# Mutations in a helical minibinder against a cupin

Target cupin sequence: MPTRARPDTPQALHLPRLAQGTPGEWVRLPGGNVQVVTLSGTLTGPATPGWLVCLTGEAVVDLPLNNFVRLRPGEGYHVTPEQPWTAFGTRDGTTLLLNAGESL

Starting minibinder sequence, 94 residues: NRLRRALIEEGAAESQRLRREAARINRAVGSYRAQEPLDDFQEGFEELWQEFMRAIRRAGGREREVAREYLRRLGEIFMEFVRRAERIARELAQ

This is the structural model for those sequences.
Amino acid sequence: MPTRARPDTPQALHLPRLAQGTPGEWVRLPGGNVQVVTLSGTLTGPATPGWLVCLTGEAVVDLPLNNFVRLRPGEGYHVTPEQPWTAFGTRDGTTLLLNAGESL
Amino acid sequence: NRLRRALIEEGAAESQRLRREAARINRAVGSYRAQEPLDDFQEGFEELWQEFMRAIRRAGGREREVAREYLRRLGEIFMEFVRRAERIARELAQ
Repeated sequence: MPTRARPDTPQALHLPRLAQGTPGEWVRLPGGNVQVVTLSGTLTGPATPGWLVCLTGEAVVDLPLNNFVRLRPGEGYHVTPEQPWTAFGTRDGTTLLLNAGESL
Repeated sequence: NRLRRALIEEGAAESQRLRREAARINRAVGSYRAQEPLDDFQEGFEELWQEFMRAIRRAGGREREVAREYLRRLGEIFMEFVRRAERIARELAQ
């Protein structure tokens, strides 16, 4: 007699905790467009366009032409392959989310 | 103005280097235990950078003097961070 449990139980993912398991490495979420990373040293940004969002901690994102932005939790910046970037954290456990999207 | 752009780029590069070094030192002290000194350094840098950007645009032939003063002050706040981080590291070793 089959004893398979109930249909899929809804489950929330704790994105910073997920990323903290592999510091410095992007973790792709189901569905394909979102990935998260916990900063460990200087991260070289991928050539993927999209919205870069700070989930926890605080990051400095260095941009070309002597520009930079500081991202605090809830803040985002639109990154593109034409503007290479790097990022590093100024807080323990700083975690970024990249929501990949197409440029207009 | 090519000179102004070059001096801004040089200042930015050194600033990026020292900001990354400060973060690395904070990690090396252990689990970001020098966080308060690092926050103070970052805030000081932001204030100095804004002063530098305003001054270099109005320098009118004194761009090298303005850039030299910026780098001197940046070094001072970085060394203050280092001294505070070293004190914390010594206290943790006790």

The site on the cupin combined strands and loops. The strands presented hydrophobic Val60, Phe68 and Phe88 along with charged Asp62 and Arg70, while the loops supplied polar residues, including Glu58, Asn66, Arg72, Thr90, Arg91 and Asp92.

The starting binder met this surface with two helices. On the first, Arg19 and Arg20 formed salt bridges with target Asp62 and lay against target Phe88. On the second, Asp39 and Glu46 paired with target Arg91 and Arg70, respectively, and Phe45 rested on target Phe68.

All structures and binding changes here came from a computational model's assessment of each variant, not from measurement. Each round was compared with the parent sequence, the best design up to that point.

## Round 1: arginine 20 to threonine, aspartate 39 to tyrosine

This pair of mutations was predicted to weaken binding. Binder Arg20 had reached target Asp62, Thr86 and Phe88, and binder Asp39 had paired with target Arg91. The uncharged replacements removed a salt-bridging group from each helix, a plausible cause, although the variant could not be placed reliably on the target. The starting design remained the parent sequence.

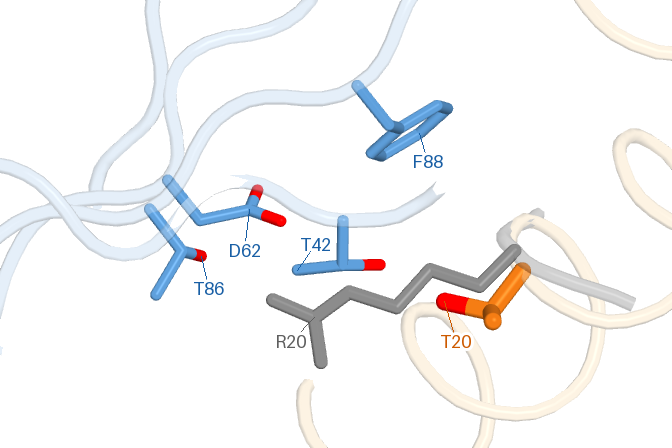
Arginine 20 to threonine, overlaid on the earlier pose, with the old side chain gray, the new one orange, and target Thr42, Asp62, Thr86 and Phe88 blue. Throughout, dashed lines are the polar contacts of just the one model drawn; the text goes by what most predictions agree on, which may be fewer bonds.

## Round 2: tyrosine 32 to aspartate, glutamine 42 to phenylalanine

With these two mutations in helix 2, the design was predicted to bind far more tightly. Binder Tyr32 had leaned on target Arg91 and Asp92, whereas Asp32 formed a salt bridge with that arginine. Binder Gln42 had only grazed the surface, but Phe42 settled against target Val60, Phe68 and Arg70. Matching a charge and covering a hydrophobic patch could both have helped, and their shares could not be separated.

The binder also shifted. Its Arg19 gained a hydrogen bond to target Asn66, and its Ala23 and Arg27 reached target Thr90, while its Gln16 and Arg20 lost their hold on target Asp62. Both mutations were carried forward.

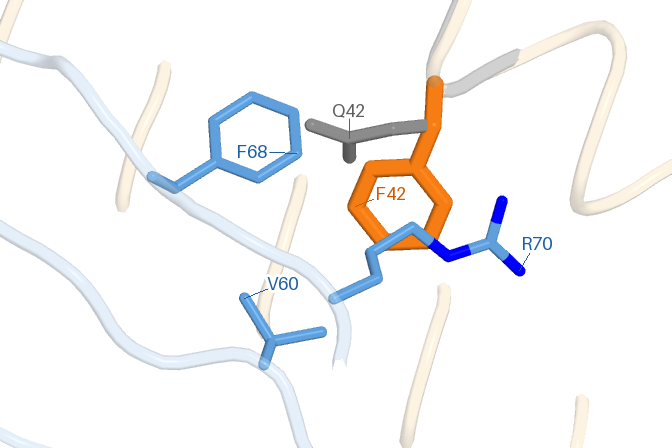
Glutamine 42 to phenylalanine beside target Val60, Phe68 and Arg70, with the old binder overlaid on the new pose.

## Round 3: arginine 27 to lysine, glutamine 35 to glutamate

The combination was predicted to be deleterious and was dropped. In helix 1, binder Arg27 had made a hydrogen bond to the backbone of target Gly89 and a salt bridge with target Asp92. Lysine stayed against the loop but made neither, perhaps because it lacks arginine's reach and broad guanidinium group. In helix 2, Gln35 had hydrogen-bonded to target Glu58 and Arg91, whereas Glu35, lacking an amide donor, made only glancing contact.

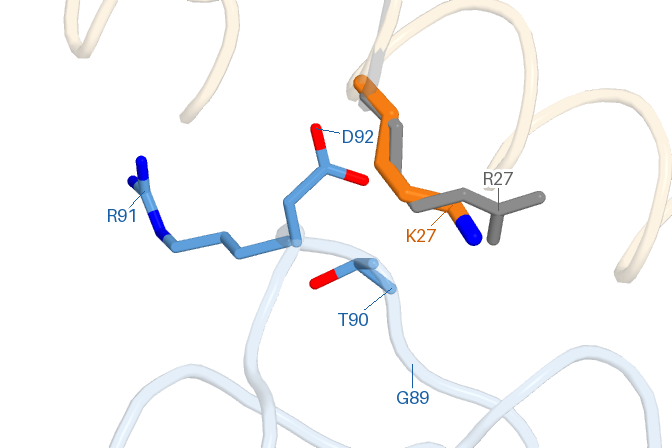
Arginine 27 to lysine beside target Gly89, Thr90, Arg91 and Asp92.

## Round 4: asparagine 26 to phenylalanine, arginine 27 to lysine

This helix 1 variant was predicted to bind worse than the parent sequence. Binder Asn26 had hydrogen-bonded to the backbone of target Thr90, and Phe26 offered only packing against target Thr90 and Arg91. Binder Lys27 kept the bond to target Gly89 this time but again lacked the Asp92 salt bridge. A new hydrogen bond from binder Arg20 to target Thr42 apparently did not compensate, and neither mutation was kept.

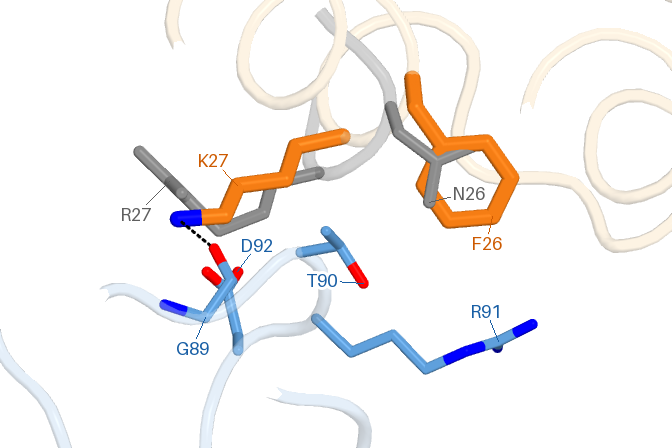
Asparagine 26 to phenylalanine and arginine 27 to lysine near target Gly89 through Asp92.

## Round 5: arginine 20 to isoleucine, asparagine 26 to leucine

Much weaker binding was predicted, so the parent sequence stood. Binder Ile20 touched target Phe88 as arginine had, and Leu26 touched target Thr90 without asparagine's backbone hydrogen bond. Leaving that backbone group unpartnered may have been costly. However, binder Ser15 and Gln16 gained hydrogen bonds to target Asn66 and Asp62, so the contacts did not fully explain the size of the drop.

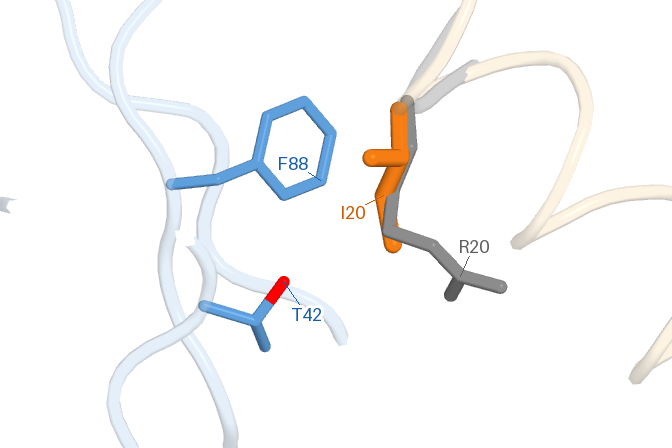
Arginine 20 to isoleucine beside target Thr42 and Phe88.

## Round 6: aspartate 39 to arginine, glutamate 46 to aspartate

These helix 2 mutations were predicted to be strongly deleterious and were discarded. In the parent sequence, binder Asp39 now paired with target Arg70, and binder Glu46 lay against target Phe68. The variant had no dependable binding geometry. Reversing the charge at position 39 could have repelled that target arginine, while the shorter Asp46 may have offered less packing surface.

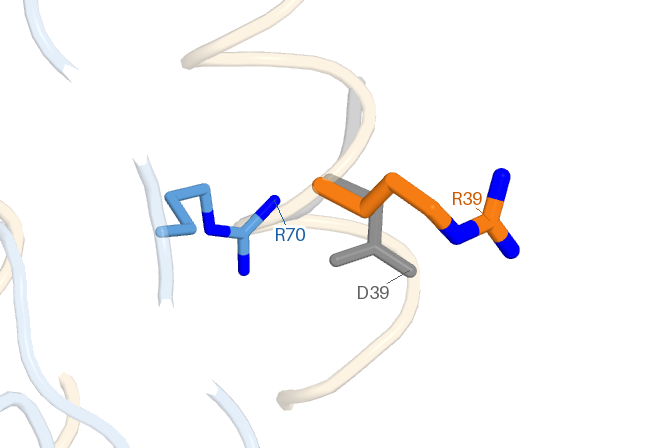
Aspartate 39 to arginine near target Arg70, overlaid on the earlier pose.

## Round 7: alanine 23 to glutamate, arginine 27 to aspartate

Placing two acids in helix 1 was predicted to weaken binding. Binder Ala23 had sat against target Phe88 and Thr90, and binder Arg27 had held the loop from Gly89 to Asp92. The variant docked differently, with neither new residue in steady contact. Glutamate may have been too large for alanine's place, and aspartate may have been repelled by target Asp92. The parent sequence was retained.

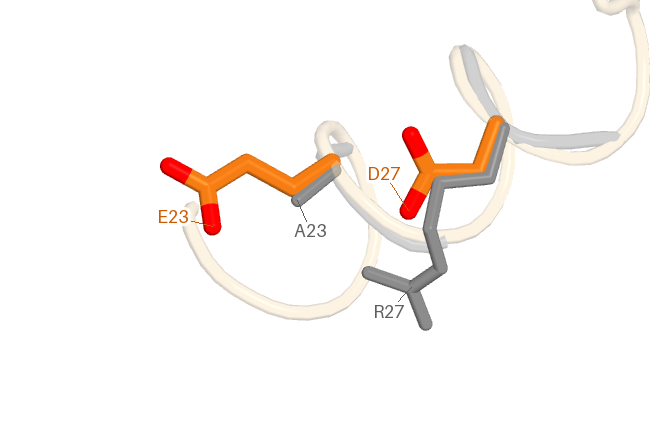
Alanine 23 to glutamate and arginine 27 to aspartate, with the old binder overlaid on the new pose and no target residue near enough to draw.

## Round 8: asparagine 26 to phenylalanine, phenylalanine 42 to leucine

The variant was predicted to bind far worse and was set aside. No reliable complex emerged, so any explanation rested on the old contacts. Binder Phe26 could not reproduce asparagine's hydrogen bond to the target Thr90 backbone, and Leu42 would probably cover target Val60, Phe68 and Arg70 less fully than an aromatic ring.

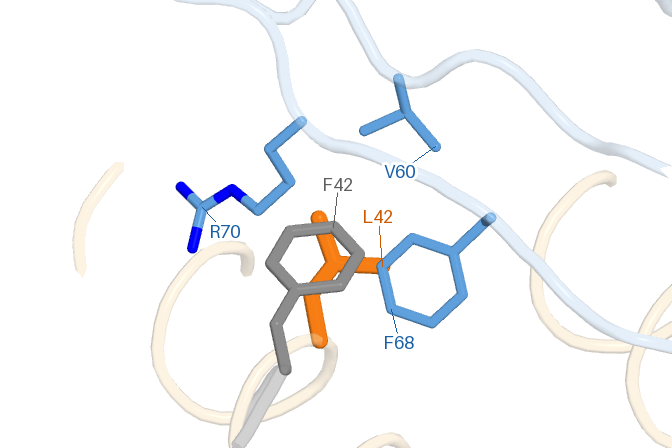
Phenylalanine 42 to leucine beside target Val60, Phe68 and Arg70.

## Round 9: glutamine 35 to tyrosine, phenylalanine 42 to aspartate

Together these mutations were predicted to weaken binding greatly, and the binder's placement became uncertain. Binder Asp42 would have brought a charge to the hydrophobic patch at target Val60 and Phe68, where shedding its water would be expensive. Bulky Tyr35 may also have disrupted the hydrogen bonds that glutamine made with target Glu58 and Arg91. Neither went forward.

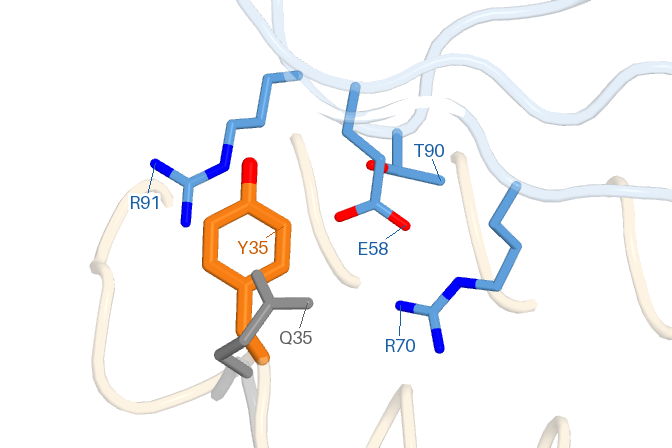
Glutamine 35 to tyrosine near target Glu58, Arg70, Thr90 and Arg91, overlaid on the earlier pose.

## Round 10: arginine 27 to lysine, leucine 71 to phenylalanine

This pair was predicted to be highly deleterious, leaving the parent sequence unchanged. The model found no trustworthy arrangement for the complex. Binder Lys27 had previously failed to reproduce arginine's salt bridge with target Asp92. Binder Leu71, in helix 3, had no stable target contact, so a larger residue there might have disturbed the binder's own packing, though the contacts could not establish this.

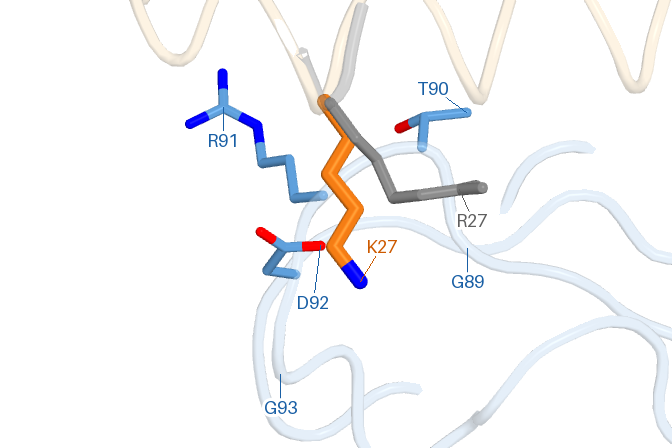
Arginine 27 to lysine near target Gly89 through Gly93, overlaid on the earlier pose.

## Round 11: alanine 23 to histidine, arginine 27 to tyrosine

With two rings added to helix 1, the design was predicted to bind much more weakly and was not kept. Its position on the target was unresolved. Binder His23 may have crowded target Phe88 and Thr90, where alanine had fitted, and neutral Tyr27 could not replace arginine's charge pairing with target Asp92.

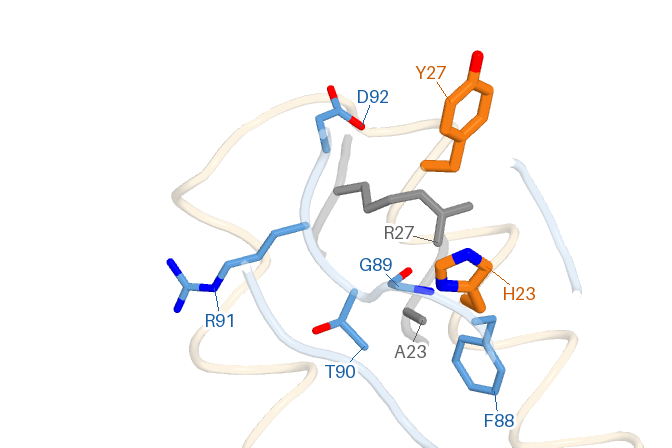
Alanine 23 to histidine and arginine 27 to tyrosine near target Phe88 through Asp92.

## Round 12: phenylalanine 45 to methionine, glutamate 46 to methionine

The two methionines in helix 2 were predicted to be beneficial. Binder Phe45 and Glu46 had both touched target Phe68; afterward Met46 did, while Met45 had no persistent contact. Elsewhere, binder Ser15 gained a hydrogen bond to target Asn66, and binder Phe42 extended its packing to target Thr90. Removing an acid beside the target's aromatic ring may have helped, as may a small resettling of the interface. Both mutations entered the parent sequence.

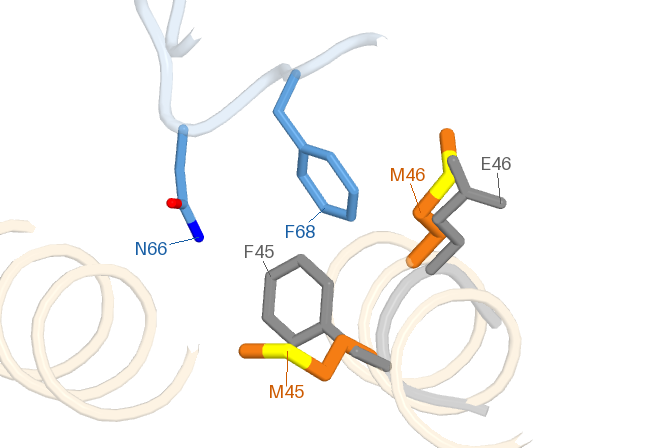
Phenylalanine 45 to methionine and glutamate 46 to methionine beside target Asn66 and Phe68.

## Round 13: glutamine 16 to alanine, methionine 46 to arginine

These mutations were predicted to strengthen binding, and both were carried forward. Binder position 16, in helix 1, only brushed target Asp62 and Asn66 before and after. Binder Arg46 preserved methionine's packing against target Phe68 and added a hydrogen bond to its backbone. Arginine's long hydrocarbon stem and polar tip suit this double role, making it the likelier contributor, although it was not tested alone.

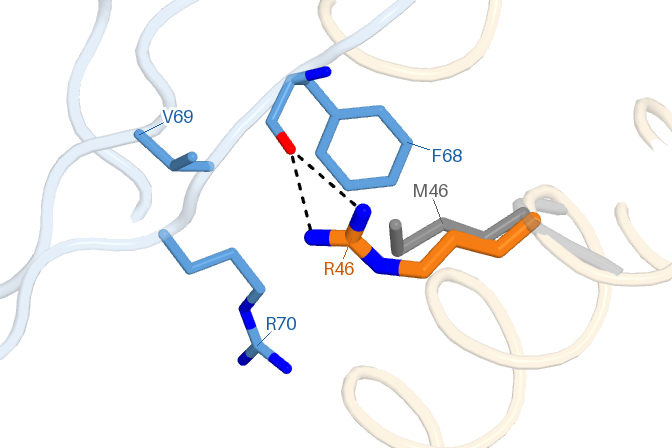
Methionine 46 to arginine beside target Phe68, Val69 and Arg70.

## Round 14: arginine 19 to alanine, asparagine 26 to leucine

Far worse binding was predicted for this variant, which was dropped. Binder Arg19 had combined a salt bridge to target Asp62, a hydrogen bond to target Asn66 and contact with target Phe68. Alanine could supply neither polar interaction, and Leu26 could not make asparagine's bond to target Thr90. Losing anchors at two points along helix 1 may explain why no convincing complex formed in the model.

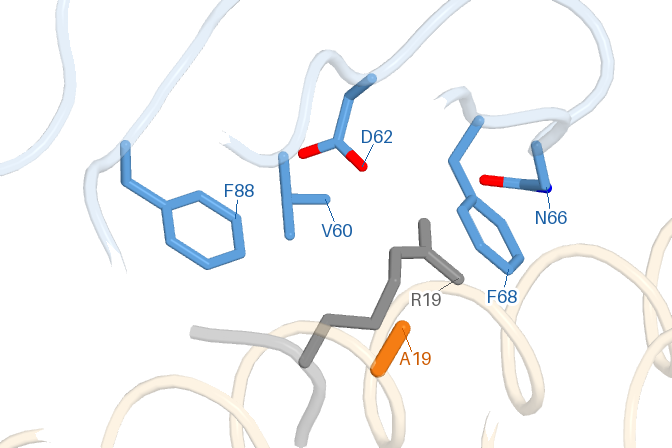
Arginine 19 to alanine near target Val60, Asp62, Asn66, Phe68 and Phe88.

## Round 15: arginine 20 to phenylalanine, phenylalanine 42 to leucine

The design was predicted to bind more weakly, and the parent sequence stayed. Binder Phe20 maintained arginine's contact with target Phe88. Binder Leu42 still met target Phe68 and Arg70 but no longer reached Val60 or Thr90, suggesting that leucine underfilled the patch. Added packing between binder Arg27 and target Gly89 apparently did not offset the changes.

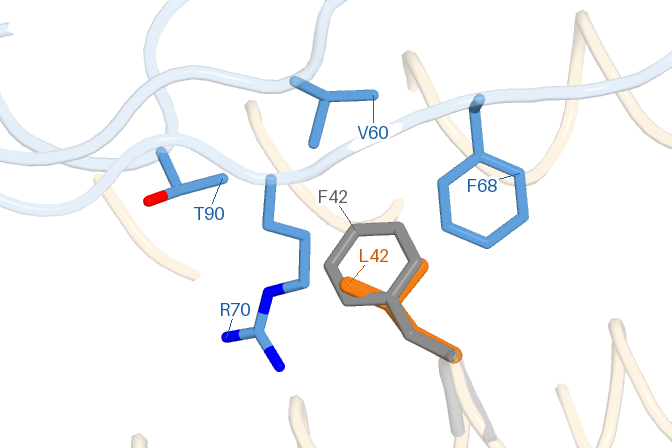
Phenylalanine 42 to leucine beside target Val60, Phe68, Arg70 and Thr90.

## Round 16: arginine 19 to isoleucine, tryptophan 49 to glutamine

This combination was predicted to be strongly deleterious and was not retained. Binder Ile19 nestled against target Val60, Phe68 and Phe88 but gave up arginine's bonds to Asp62 and Asn66. In helix 2, Trp49 had rested on target Asn66; Gln49 hydrogen-bonded to it and also touched target Phe68. Binder Arg46 and Tyr70 gained hydrogen bonds to target Asn67 and Asn66, respectively. The lost salt bridge, or tryptophan's broad surface, may have mattered more than all these additions.

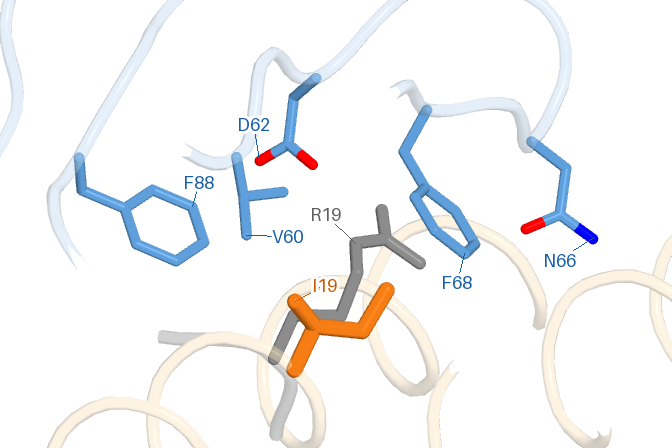
Arginine 19 to isoleucine near target Val60, Asp62, Asn66, Phe68 and Phe88.

## Round 17: arginine 19 to glycine, asparagine 26 to isoleucine

The mutations were predicted to weaken binding sharply, and neither was kept. The variant could not be docked with confidence. Binder Gly19 had no side chain to reach target Asp62, Asn66 or Phe68, and Ile26 had no polar group for the target Thr90 backbone. Glycine's flexibility may also have destabilized helix 1.

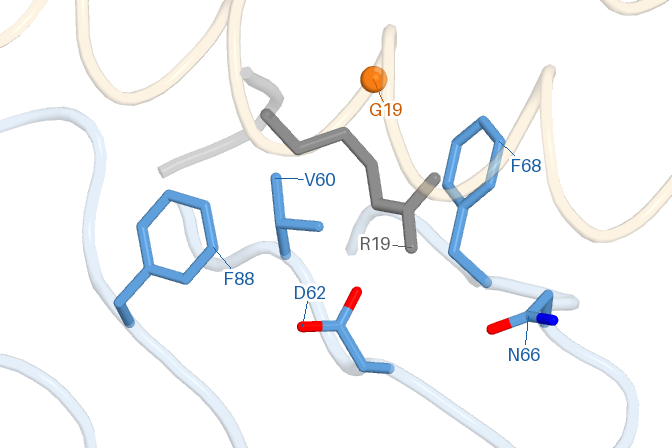
Arginine 19 to glycine near target Val60, Asp62, Asn66, Phe68 and Phe88.

## The final design

The best design came from round 13. It had a confidently modelled interface and was predicted to bind far better than the start. It carried glutamine 16 to alanine, tyrosine 32 to aspartate, glutamine 42 to phenylalanine, phenylalanine 45 to methionine and glutamate 46 to arginine.

Final sequence: NRLRRALIEEGAAESARLRREAARINRAVGSDRAQEPLDDFFEGMRELWQEFMRAIRRAGGREREVAREYLRRLGEIFMEFVRRAERIARELAQ

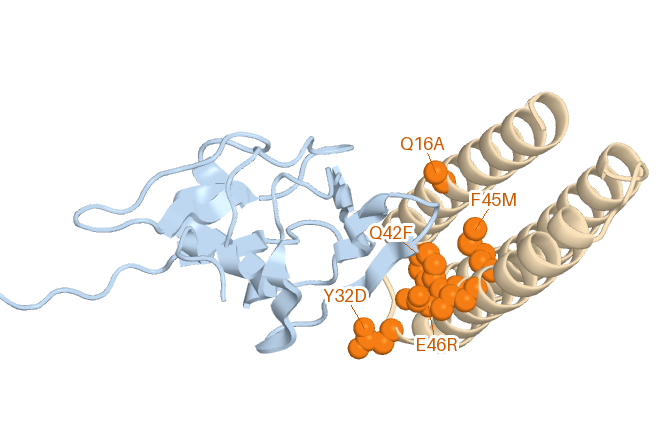
The final complex, with the target pale blue, the binder pale orange, and side chains that differ from the start as orange spheres.

## What this target wants from a binder

Because mutations came in pairs, preferences at single positions remained inferences. On helix 1, the predictions favored arginines at 19 and 27 to pair with target Asp62 and Asp92, a small residue at 23 against target Phe88 and Thr90, and asparagine at 26 to bond with the loop backbone. No variant replacing binder Arg20, beside target Phe88, was favored.

On helix 2, they favored phenylalanine at 42 over target Val60 and Phe68, with complementary polar groups around it: Asp32 for target Arg91, Gln35 for target Glu58 and Arg91, and Asp39 for target Arg70 and Arg72. At 46 they favored a long side chain that could both lie against target Phe68 and bond with its backbone.

The predictions argued against shrinking or charging binder position 42, enlarging 23, reversing the charge at 27 or 39, and treating lysine as equivalent to Arg27. They also disfavored trading the polar bonds of binder Arg19 and Asn26 for hydrophobic contact, even when new contacts appeared elsewhere.